Biochemist: What catches my eye at this site is a tryptophan with a histidine right behind it. The target is a VapC family toxin from Corynebacterium, the toxin half of a type II toxin-antitoxin system, and the chain shown may be only one domain of it.
Target sequence: MIIADTNVISEVMKPTPDKQVLQWWHRTTAETVAITAMTLSELHAGIMLLPDGHRRDSLAKALHTSLQNQVVIPFDAQAAFQFGVVVSRRRQLGKPISTVDAQIAATCRAYSATCATGNIKDFSDTGVTLLNPREE
The starting binder is a 78-residue miniprotein with three helices: SEEEEDEIDAFLFFFRLNFQRNAGGGEFTEEQKELLEEKAEKVAKKAGEEVDLDFDKLDQEQLKKLFKLLYDYLIENN

Here is the predicted structure of the unmutated complex.
Amino acid sequence: MIIADTNVISEVMKPTPDKQVLQWWHRTTAETVAITAMTLSELHAGIMLLPDGHRRDSLAKALHTSLQNQVVIPFDAQAAFQFGVVVSRRRQLGKPISTVDAQIAATCRAYSATCATGNIKDFSDTGVTLLNPREE
Amino acid sequence: SEEEEDEIDAFLFFFRLNFQRNAGGGEFTEEQKELLEEKAEKVAKKAGEEVDLDFDKLDQEQLKKLFKLLYDYLIENN
């Protein structure tokens, strides 16, 4: 199972996405790629921060419709018990990790999933197998 | 119009996120099919392609053709 981080999904959603990321997205199947609830919340918040209007409403509807069949993984107790391990490991190495990235990494650990990210350094030394779609 | 551009942009957002599902042979939900049927002609025109799709009736075969058309356009023009 592969879990795509927010930056991968955001790249796919751009008007002119990186060709290698889009090609990678095309090659993967819906059954092998998931996103976290944290990624969903970031995408939704980004849309809801747009001014009230037709564009915001259209994008919000498109997000909802797009995700009807998407595997979205909750941040559950199993992942929560990995969160402390991730944060502690990165702190001990002098490489503090953001809360959202630690939650994503913890989820990947709990599900033995590979994290697809363009920002390998953000997830280094978390005990998670990493994949960069730009290099695949 | 500005509203039409917003609708096309939102549809392309949907289309890109669901491209994987079509390539993997998964089925679209009924709501997703309705969205594709409603927007398919406008989206194809935005892609700059002449199309021989039956936009009045999009089944899974037509959806695969539309996905491929838009994928090829996005790859060739980026």

Structural biologist: Those two are W25 and H26. Around them the target offers another histidine (H54), a lysine (K61), prolines in a loop (P15 and P17) and a polar stretch from T65 to Q70. Keep in mind that the structures, and every change in binding we discuss, are a model's predictions; nobody has observed them in an experiment.

Biochemist: The first mutant carries F15→L, in the binder's helix 1. The starting design has no trustworthy docked arrangement, so I can't say what F15 touches. How would you describe the impact of F15→L on binding?

Structural biologist: Positive, most likely, and the predicted gain is large. The mutant becomes the reference. Yet L15 has no lasting contact with the target, so the contacts don't explain the gain. Leucine is smaller than phenylalanine and not aromatic, which may suit the binder's own packing better.

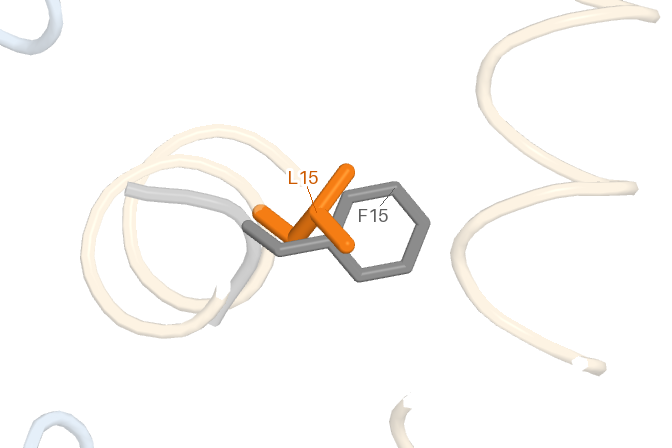
Close-up of F15→L, with the old side chain in gray and the new one in orange; target residues are blue where drawn, but none is close enough here. Here and below, any dashes link polar atoms that lie close in one sampled model; the discussion ignores those that don't recur across predictions.

Biochemist: Next come E3→R and R16→L in helix 1, with E76→R in helix 3. E3 rests against the target's H54. R16 lies against V12, P15 and P17, its side chain hydrogen-bonds to the backbone of K14 and P15, and its own backbone bonds to W25. E76 touches nothing. Would this mutant bind the target less well than the reference?

Structural biologist: Yes, far less well, according to the model, so the reference stays. The binder docks differently, and none of the three new residues holds a target contact. Leucine can't replace arginine's charge or side-chain hydrogen bonds, which may contribute, but three edits arrive together and the blame can't be divided.

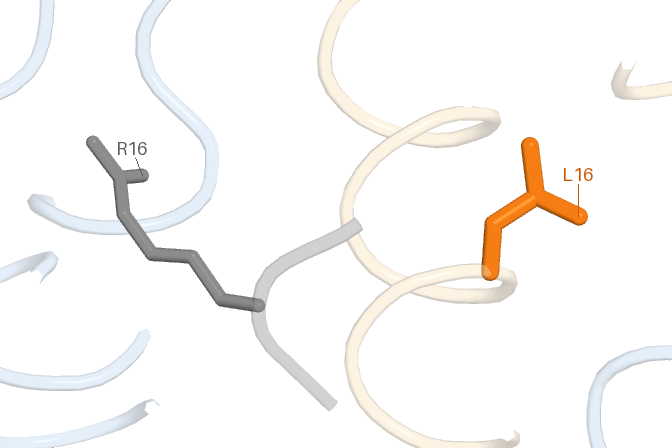
Close-up of R16→L, with the old binder laid onto the new pose; no target residue is close enough to be drawn.

Biochemist: Now R21→E and G24→K in helix 1, and E31→D in helix 2. The R21 side chain bonds to the backbone of the target's N69 and lies against that residue. G24 just grazes T29, and E31 bonds to T65 and Q68. Could you give me your verdict: a help, a hindrance, or neither?

Structural biologist: A help, by the prediction, and a plain one. These edits are carried forward. E21 only skims N69 and Q70, and D31 keeps Q68 but gives up T65. K24 now lies against T29, and L17's backbone gains a bond to Q70. Lysine's longer side chain probably gives it that reach, though the gain belongs to the set.

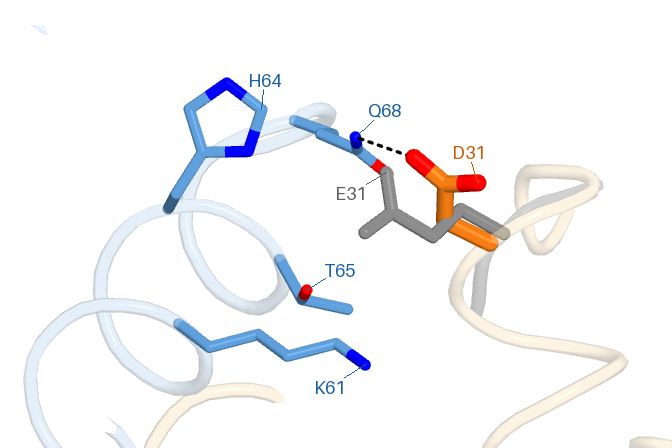
Close-up of E31→D, with the target's K61, H64, T65 and Q68.

Biochemist: E4→D in helix 1 joins K33→I and E37→Q in helix 2. None of the old residues has a steady target contact. Does this set make the binder a weaker one?

Structural biologist: Yes, much weaker, the model expects, and the reference is unchanged. The new residues don't touch the target either. Elsewhere, D6 loses its bond to the backbone of R55 and L17 its bond to Q70, while D9 gains P15 and L35 gains K61. That reshuffling doesn't explain so large a drop.

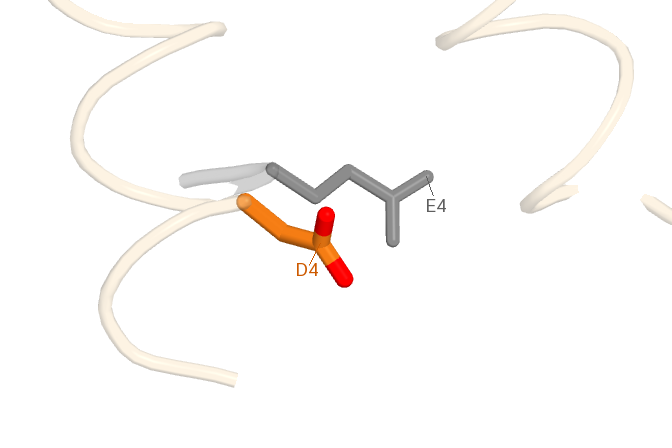
Close-up of E4→D; no target residue is close enough to be drawn.

Biochemist: A single edit now: F19→S, in helix 1, where F19 lies against the target's H26. Would the binder bind better or worse after it?

Structural biologist: Neither; the prediction is about the same, and the reference stays. S19 reaches H26 through a backbone hydrogen bond instead. L17 now packs against W25, but Q20's side chain loses its bonds to the backbone of W25 and T28, and F14 lets go of T65. Gains and losses may roughly cancel.

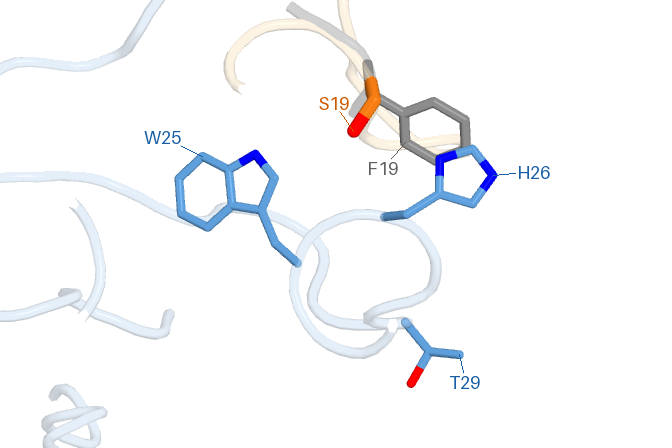
Close-up of F19→S, with the target's W25, H26 and T29.

Biochemist: F19→S returns, along with E7→D and N18→V, all in helix 1. E7 hydrogen-bonds to the target's H54 and lies against it, N18's side chain bonds to the backbone of S66, and F19 covers H26. Assess whether this set damages binding.

Structural biologist: It does; predicted binding suffers badly, and the reference holds. The model finds no dependable placement, so there are no new contacts to read. F19→S alone is nearly neutral, so suspicion falls on the other two edits or on the combination. Aspartate keeps glutamate's charge but is shorter, and may not reach H54 as well.

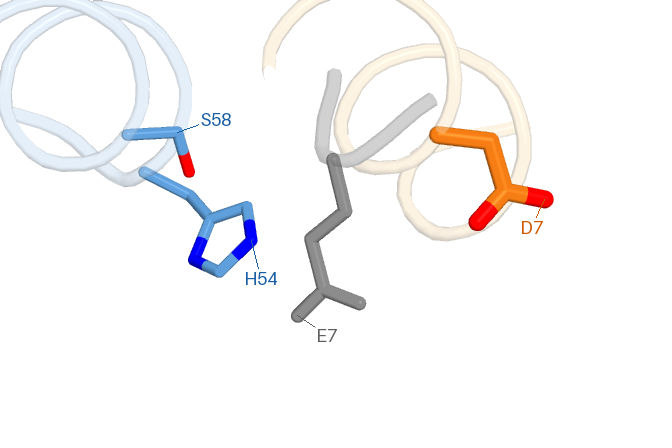
Close-up of E7→D, with the mutant laid onto the earlier design's pose and the target's H54 and S58 drawn.

Biochemist: E3→D, near the start of helix 1, stands alone. E3 lies against the target's H54 and bonds to it through its backbone. How would you describe the impact on binding?

Structural biologist: Negligible, most likely, so the reference stays as it is. D3 still lies against H54, though the backbone bond is gone. The negative charge is the same in both, which probably explains why so little changes.

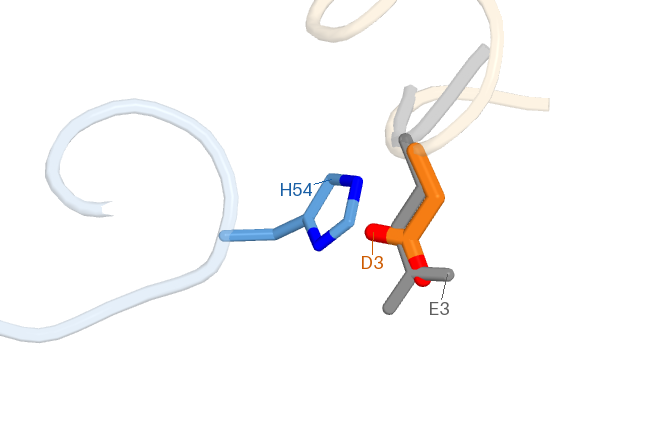
Close-up of E3→D, with the target's H54.

Biochemist: Q32→A is in helix 2. Q32's side chain bonds to the backbone of the target's T65 and to N69, and it packs against T65 as well. Would this mutant bind less well than the reference?

Structural biologist: Yes, far less well, by the prediction, and it is not kept. No reliable docked arrangement remains. Alanine's side chain can't hydrogen-bond, so it can't replace either link. As this is the only edit, the loss can be traced to this position.

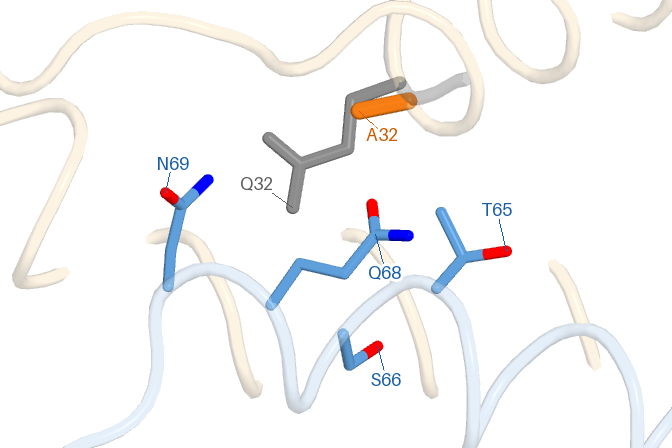
Close-up of Q32→A, with the target's T65, S66, Q68 and N69.

Biochemist: A10→I puts a larger residue in helix 1, where A10 sits against the target's S58 and L59. A help, a hindrance, or neither?

Structural biologist: A hindrance, the model suggests, of plain size. The reference stays. I10 touches the same two residues, but E3 loses H54 and D6 loses R55. The extra bulk probably crowds the spot and disturbs its neighbors.

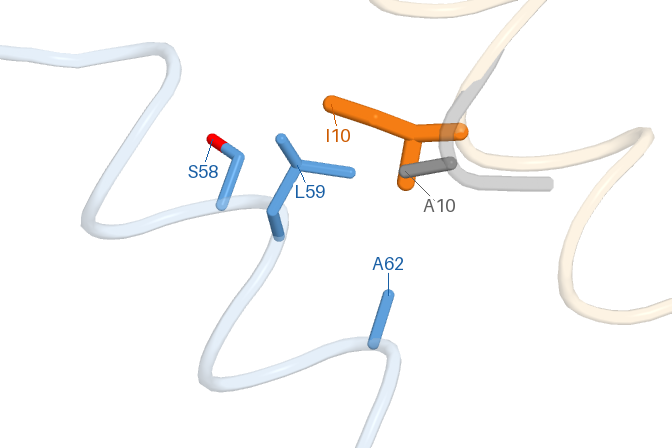
Close-up of A10→I, with the target's S58, L59 and A62.

Biochemist: E3→D comes back with F13→V and N18→V, all in helix 1. E3 has its H54 contacts, F13 packs against the target's M13, A62 and L63, and N18's side chain bonds to the backbone of S66. Does this set make the binder weaker?

Structural biologist: No, plainly stronger, by the prediction, and it becomes the reference. D3 stays against H54, V13 keeps only M13, and V18 packs on S66 in place of the hydrogen bond. D6 also loses its bond to the backbone of R55. Fewer contacts don't explain a gain. E3→D alone is about neutral, so the benefit probably comes from the two valines, singly or together.

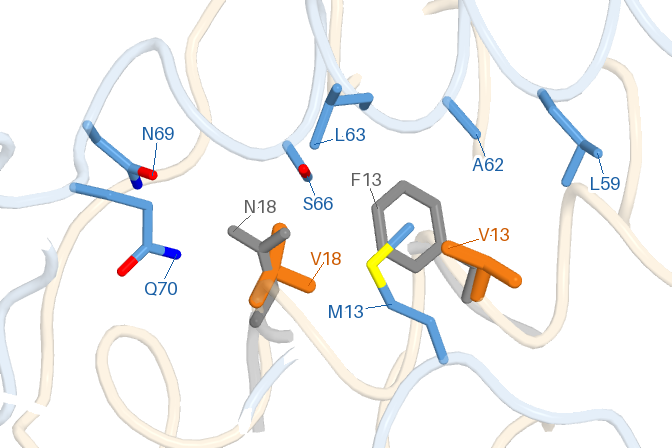
Close-up of F13→V and N18→V, with the target's M13, L59, A62, L63, S66, N69 and Q70.

Biochemist: Then E21→I and A23→L in helix 1, with E38→R in helix 2. E21 skims the target's N69 and Q70, A23 packs against T29, and E38 brushes K61. Better or worse?

Structural biologist: Much worse, apparently, in the model's view, and the reference stays. No believable placement survives, so new contacts can't be read. Leucine is bulkier than alanine and may crowd T29, but nothing here separates the three edits.

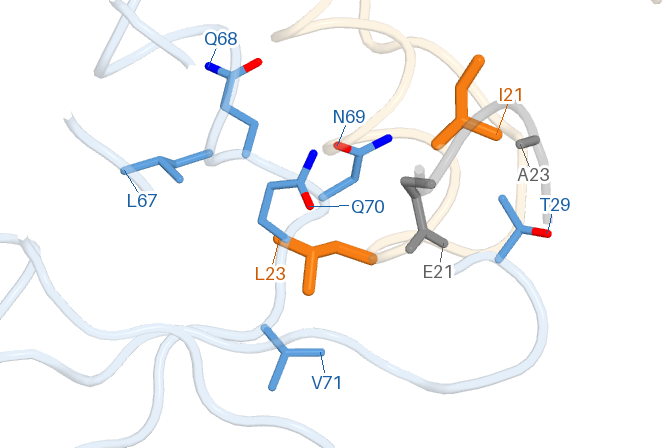
Close-up of A23→L and E21→I, with the mutant laid onto the earlier design's pose and the target's T29, L67, Q68, N69, Q70 and V71 drawn.

Biochemist: E21→R in helix 1 is paired with L35→M in helix 2 and N78→Q in the tail. E21 skims N69 and Q70, L35 packs against the target's T65, and N78 grazes P15. Assess whether the set damages binding.

Structural biologist: It does, and severely, by the prediction; the reference is kept. The binder shifts on the target, and none of the three new residues holds a contact. R16 loses its bond to the backbone of K14, and A23 leaves T29. Those losses fit the drop but don't show which edit causes it.

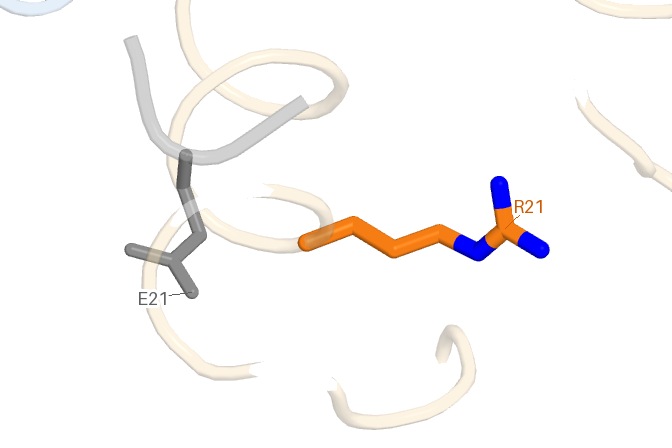
Close-up of E21→R, with the old binder laid onto the new pose; no target residue is close enough to be drawn.

Biochemist: E38→R, in helix 2, is now tried alone. E38 just brushes the target's K61. How would you describe its impact?

Structural biologist: Negative, most likely, and large, so the reference stays. R38 has no steady target contact. Glutamate's charge is opposite to that of K61, while arginine's is the same, so repulsion is a likely cause. This edit alone could account for much of the earlier failure with E21→I and A23→L.

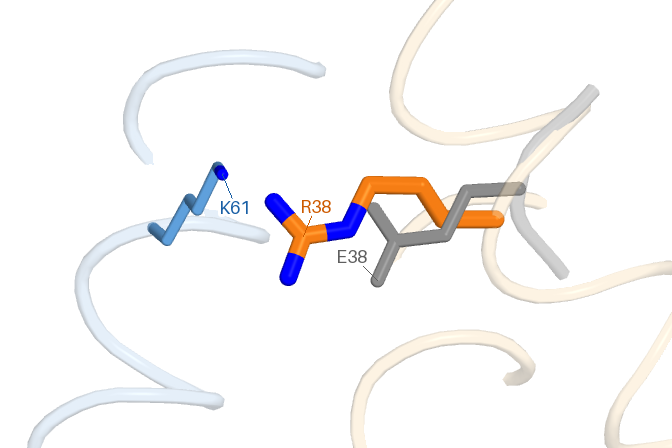
Close-up of E38→R, with the target's K61.

Biochemist: E21→R is back, with F28→L in the loop after helix 1 and I75→V in helix 3. E21 skims the target's N69 and Q70; the other two touch nothing. Would this mutant bind less well than the reference?

Structural biologist: Yes, plainly less well, the model predicts, and it is dropped. Yet R21 bonds to N69, Q70 and the backbone of S66, and R16 gains L22. More contacts with weaker predicted binding is a puzzle the interface doesn't solve. The smaller side chains at 28 and 75 may loosen the binder itself.

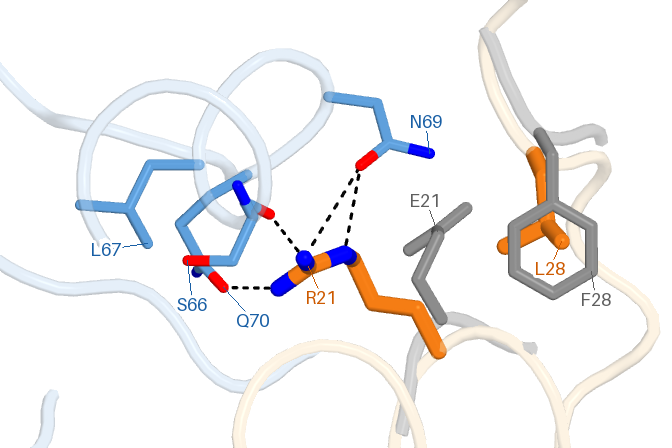
Close-up of E21→R and F28→L, with the target's S66, L67, N69 and Q70.

Biochemist: F14→H and E21→L are in helix 1, and Y71→D is in helix 3. F14 packs against the target's A62, T65 and S66, E21 skims N69 and Q70, and Y71 both bonds to and packs against H26. A help, a hindrance, or neither?

Structural biologist: A hindrance, and a large one, by the prediction; the reference stands. No trustworthy docking remains. Aspartate has no aromatic ring to lay against H26, which may matter, but the three edits can't be told apart.

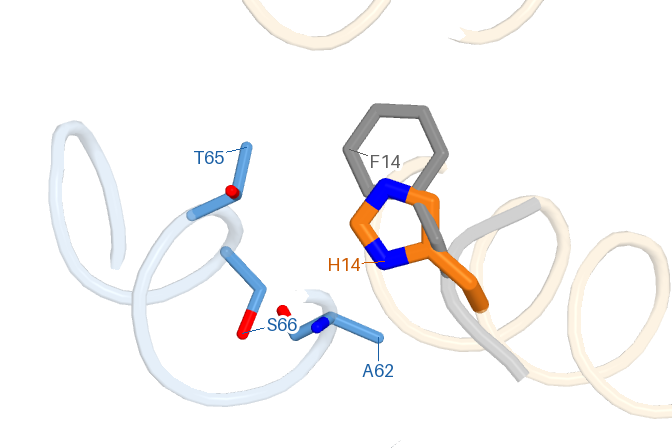
Close-up of F14→H, with the target's A62, T65 and S66.

Biochemist: Last, R16→M in helix 1, D31→N in helix 2 and Y71→L in helix 3. R16 packs against the target's V12 and P17, its side chain bonds to the backbone of K14 and P15, and its backbone bonds to W25. D31 bonds to Q68, and Y71 to H26. Does this set make the binder weaker?

Structural biologist: Yes, far weaker, in the model's estimate, so the reference stays to the end. Again there is no dependable placement. Methionine lacks arginine's charge and leucine lacks tyrosine's hydroxyl, so polar links are probably lost, though no single edit can be blamed.

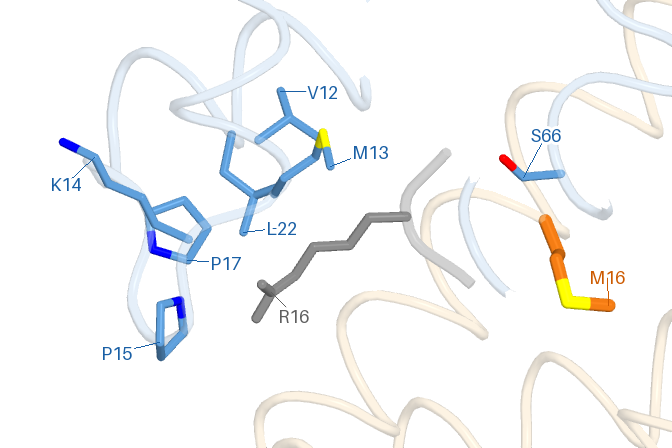
Close-up of R16→M, with the mutant laid onto the earlier design's pose and the target's V12, M13, K14, P15, P17, L22 and S66 drawn.

Biochemist: Which design finishes as the best?

Structural biologist: The one with F15→L, then R21→E, G24→K and E31→D, then E3→D, F13→V and N18→V. It is predicted to bind far better than the start.
Final binder sequence: SEDEEDEIDAFLVFLRLVFQENAKGGEFTEDQKELLEEKAEKVAKKAGEEVDLDFDKLDQEQLKKLFKLLYDYLIENN

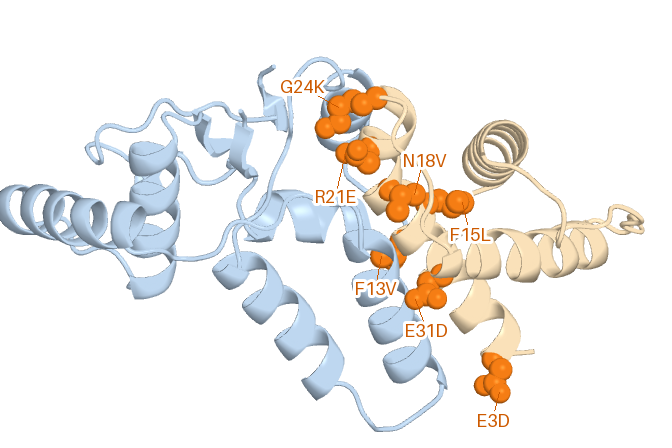
The whole final complex, with the target in pale blue, the binder in pale orange, and the side chains that differ from the start as orange spheres.

Biochemist: So what does this target want from a binder?

Structural biologist: The predictions favor a helix 1 that carries most of the interface, backed by helix 2 and by Y71. The clearest need is a glutamine at 32, for T65 and N69. Position 10 should stay small against S58 and L59, and position 38 should not turn positive near K61. Each of those rests on an edit tried alone.

Other positions are less certain because their edits came in groups. The predictions favor keeping R16 for the proline loop, Y71 for H26, F14 for A62 and T65, and an acid at 7 for H54. At 3, glutamate and aspartate do about equally well. Lysine at 24 and valine at 13 and 18 arrive in winning sets, so they are reasonable choices without separate proof. Position 19 is forgiving: phenylalanine and serine come out alike.

Biochemist: And what should a designer avoid?

Structural biologist: Trading a hydrogen-bonding side chain for one that can't bond, adding bulk where the fit is close, and counting contacts as if they were affinity. R21 gains contacts in a set predicted to bind worse, and L15 touches nothing steadily in a mutant predicted to bind far better.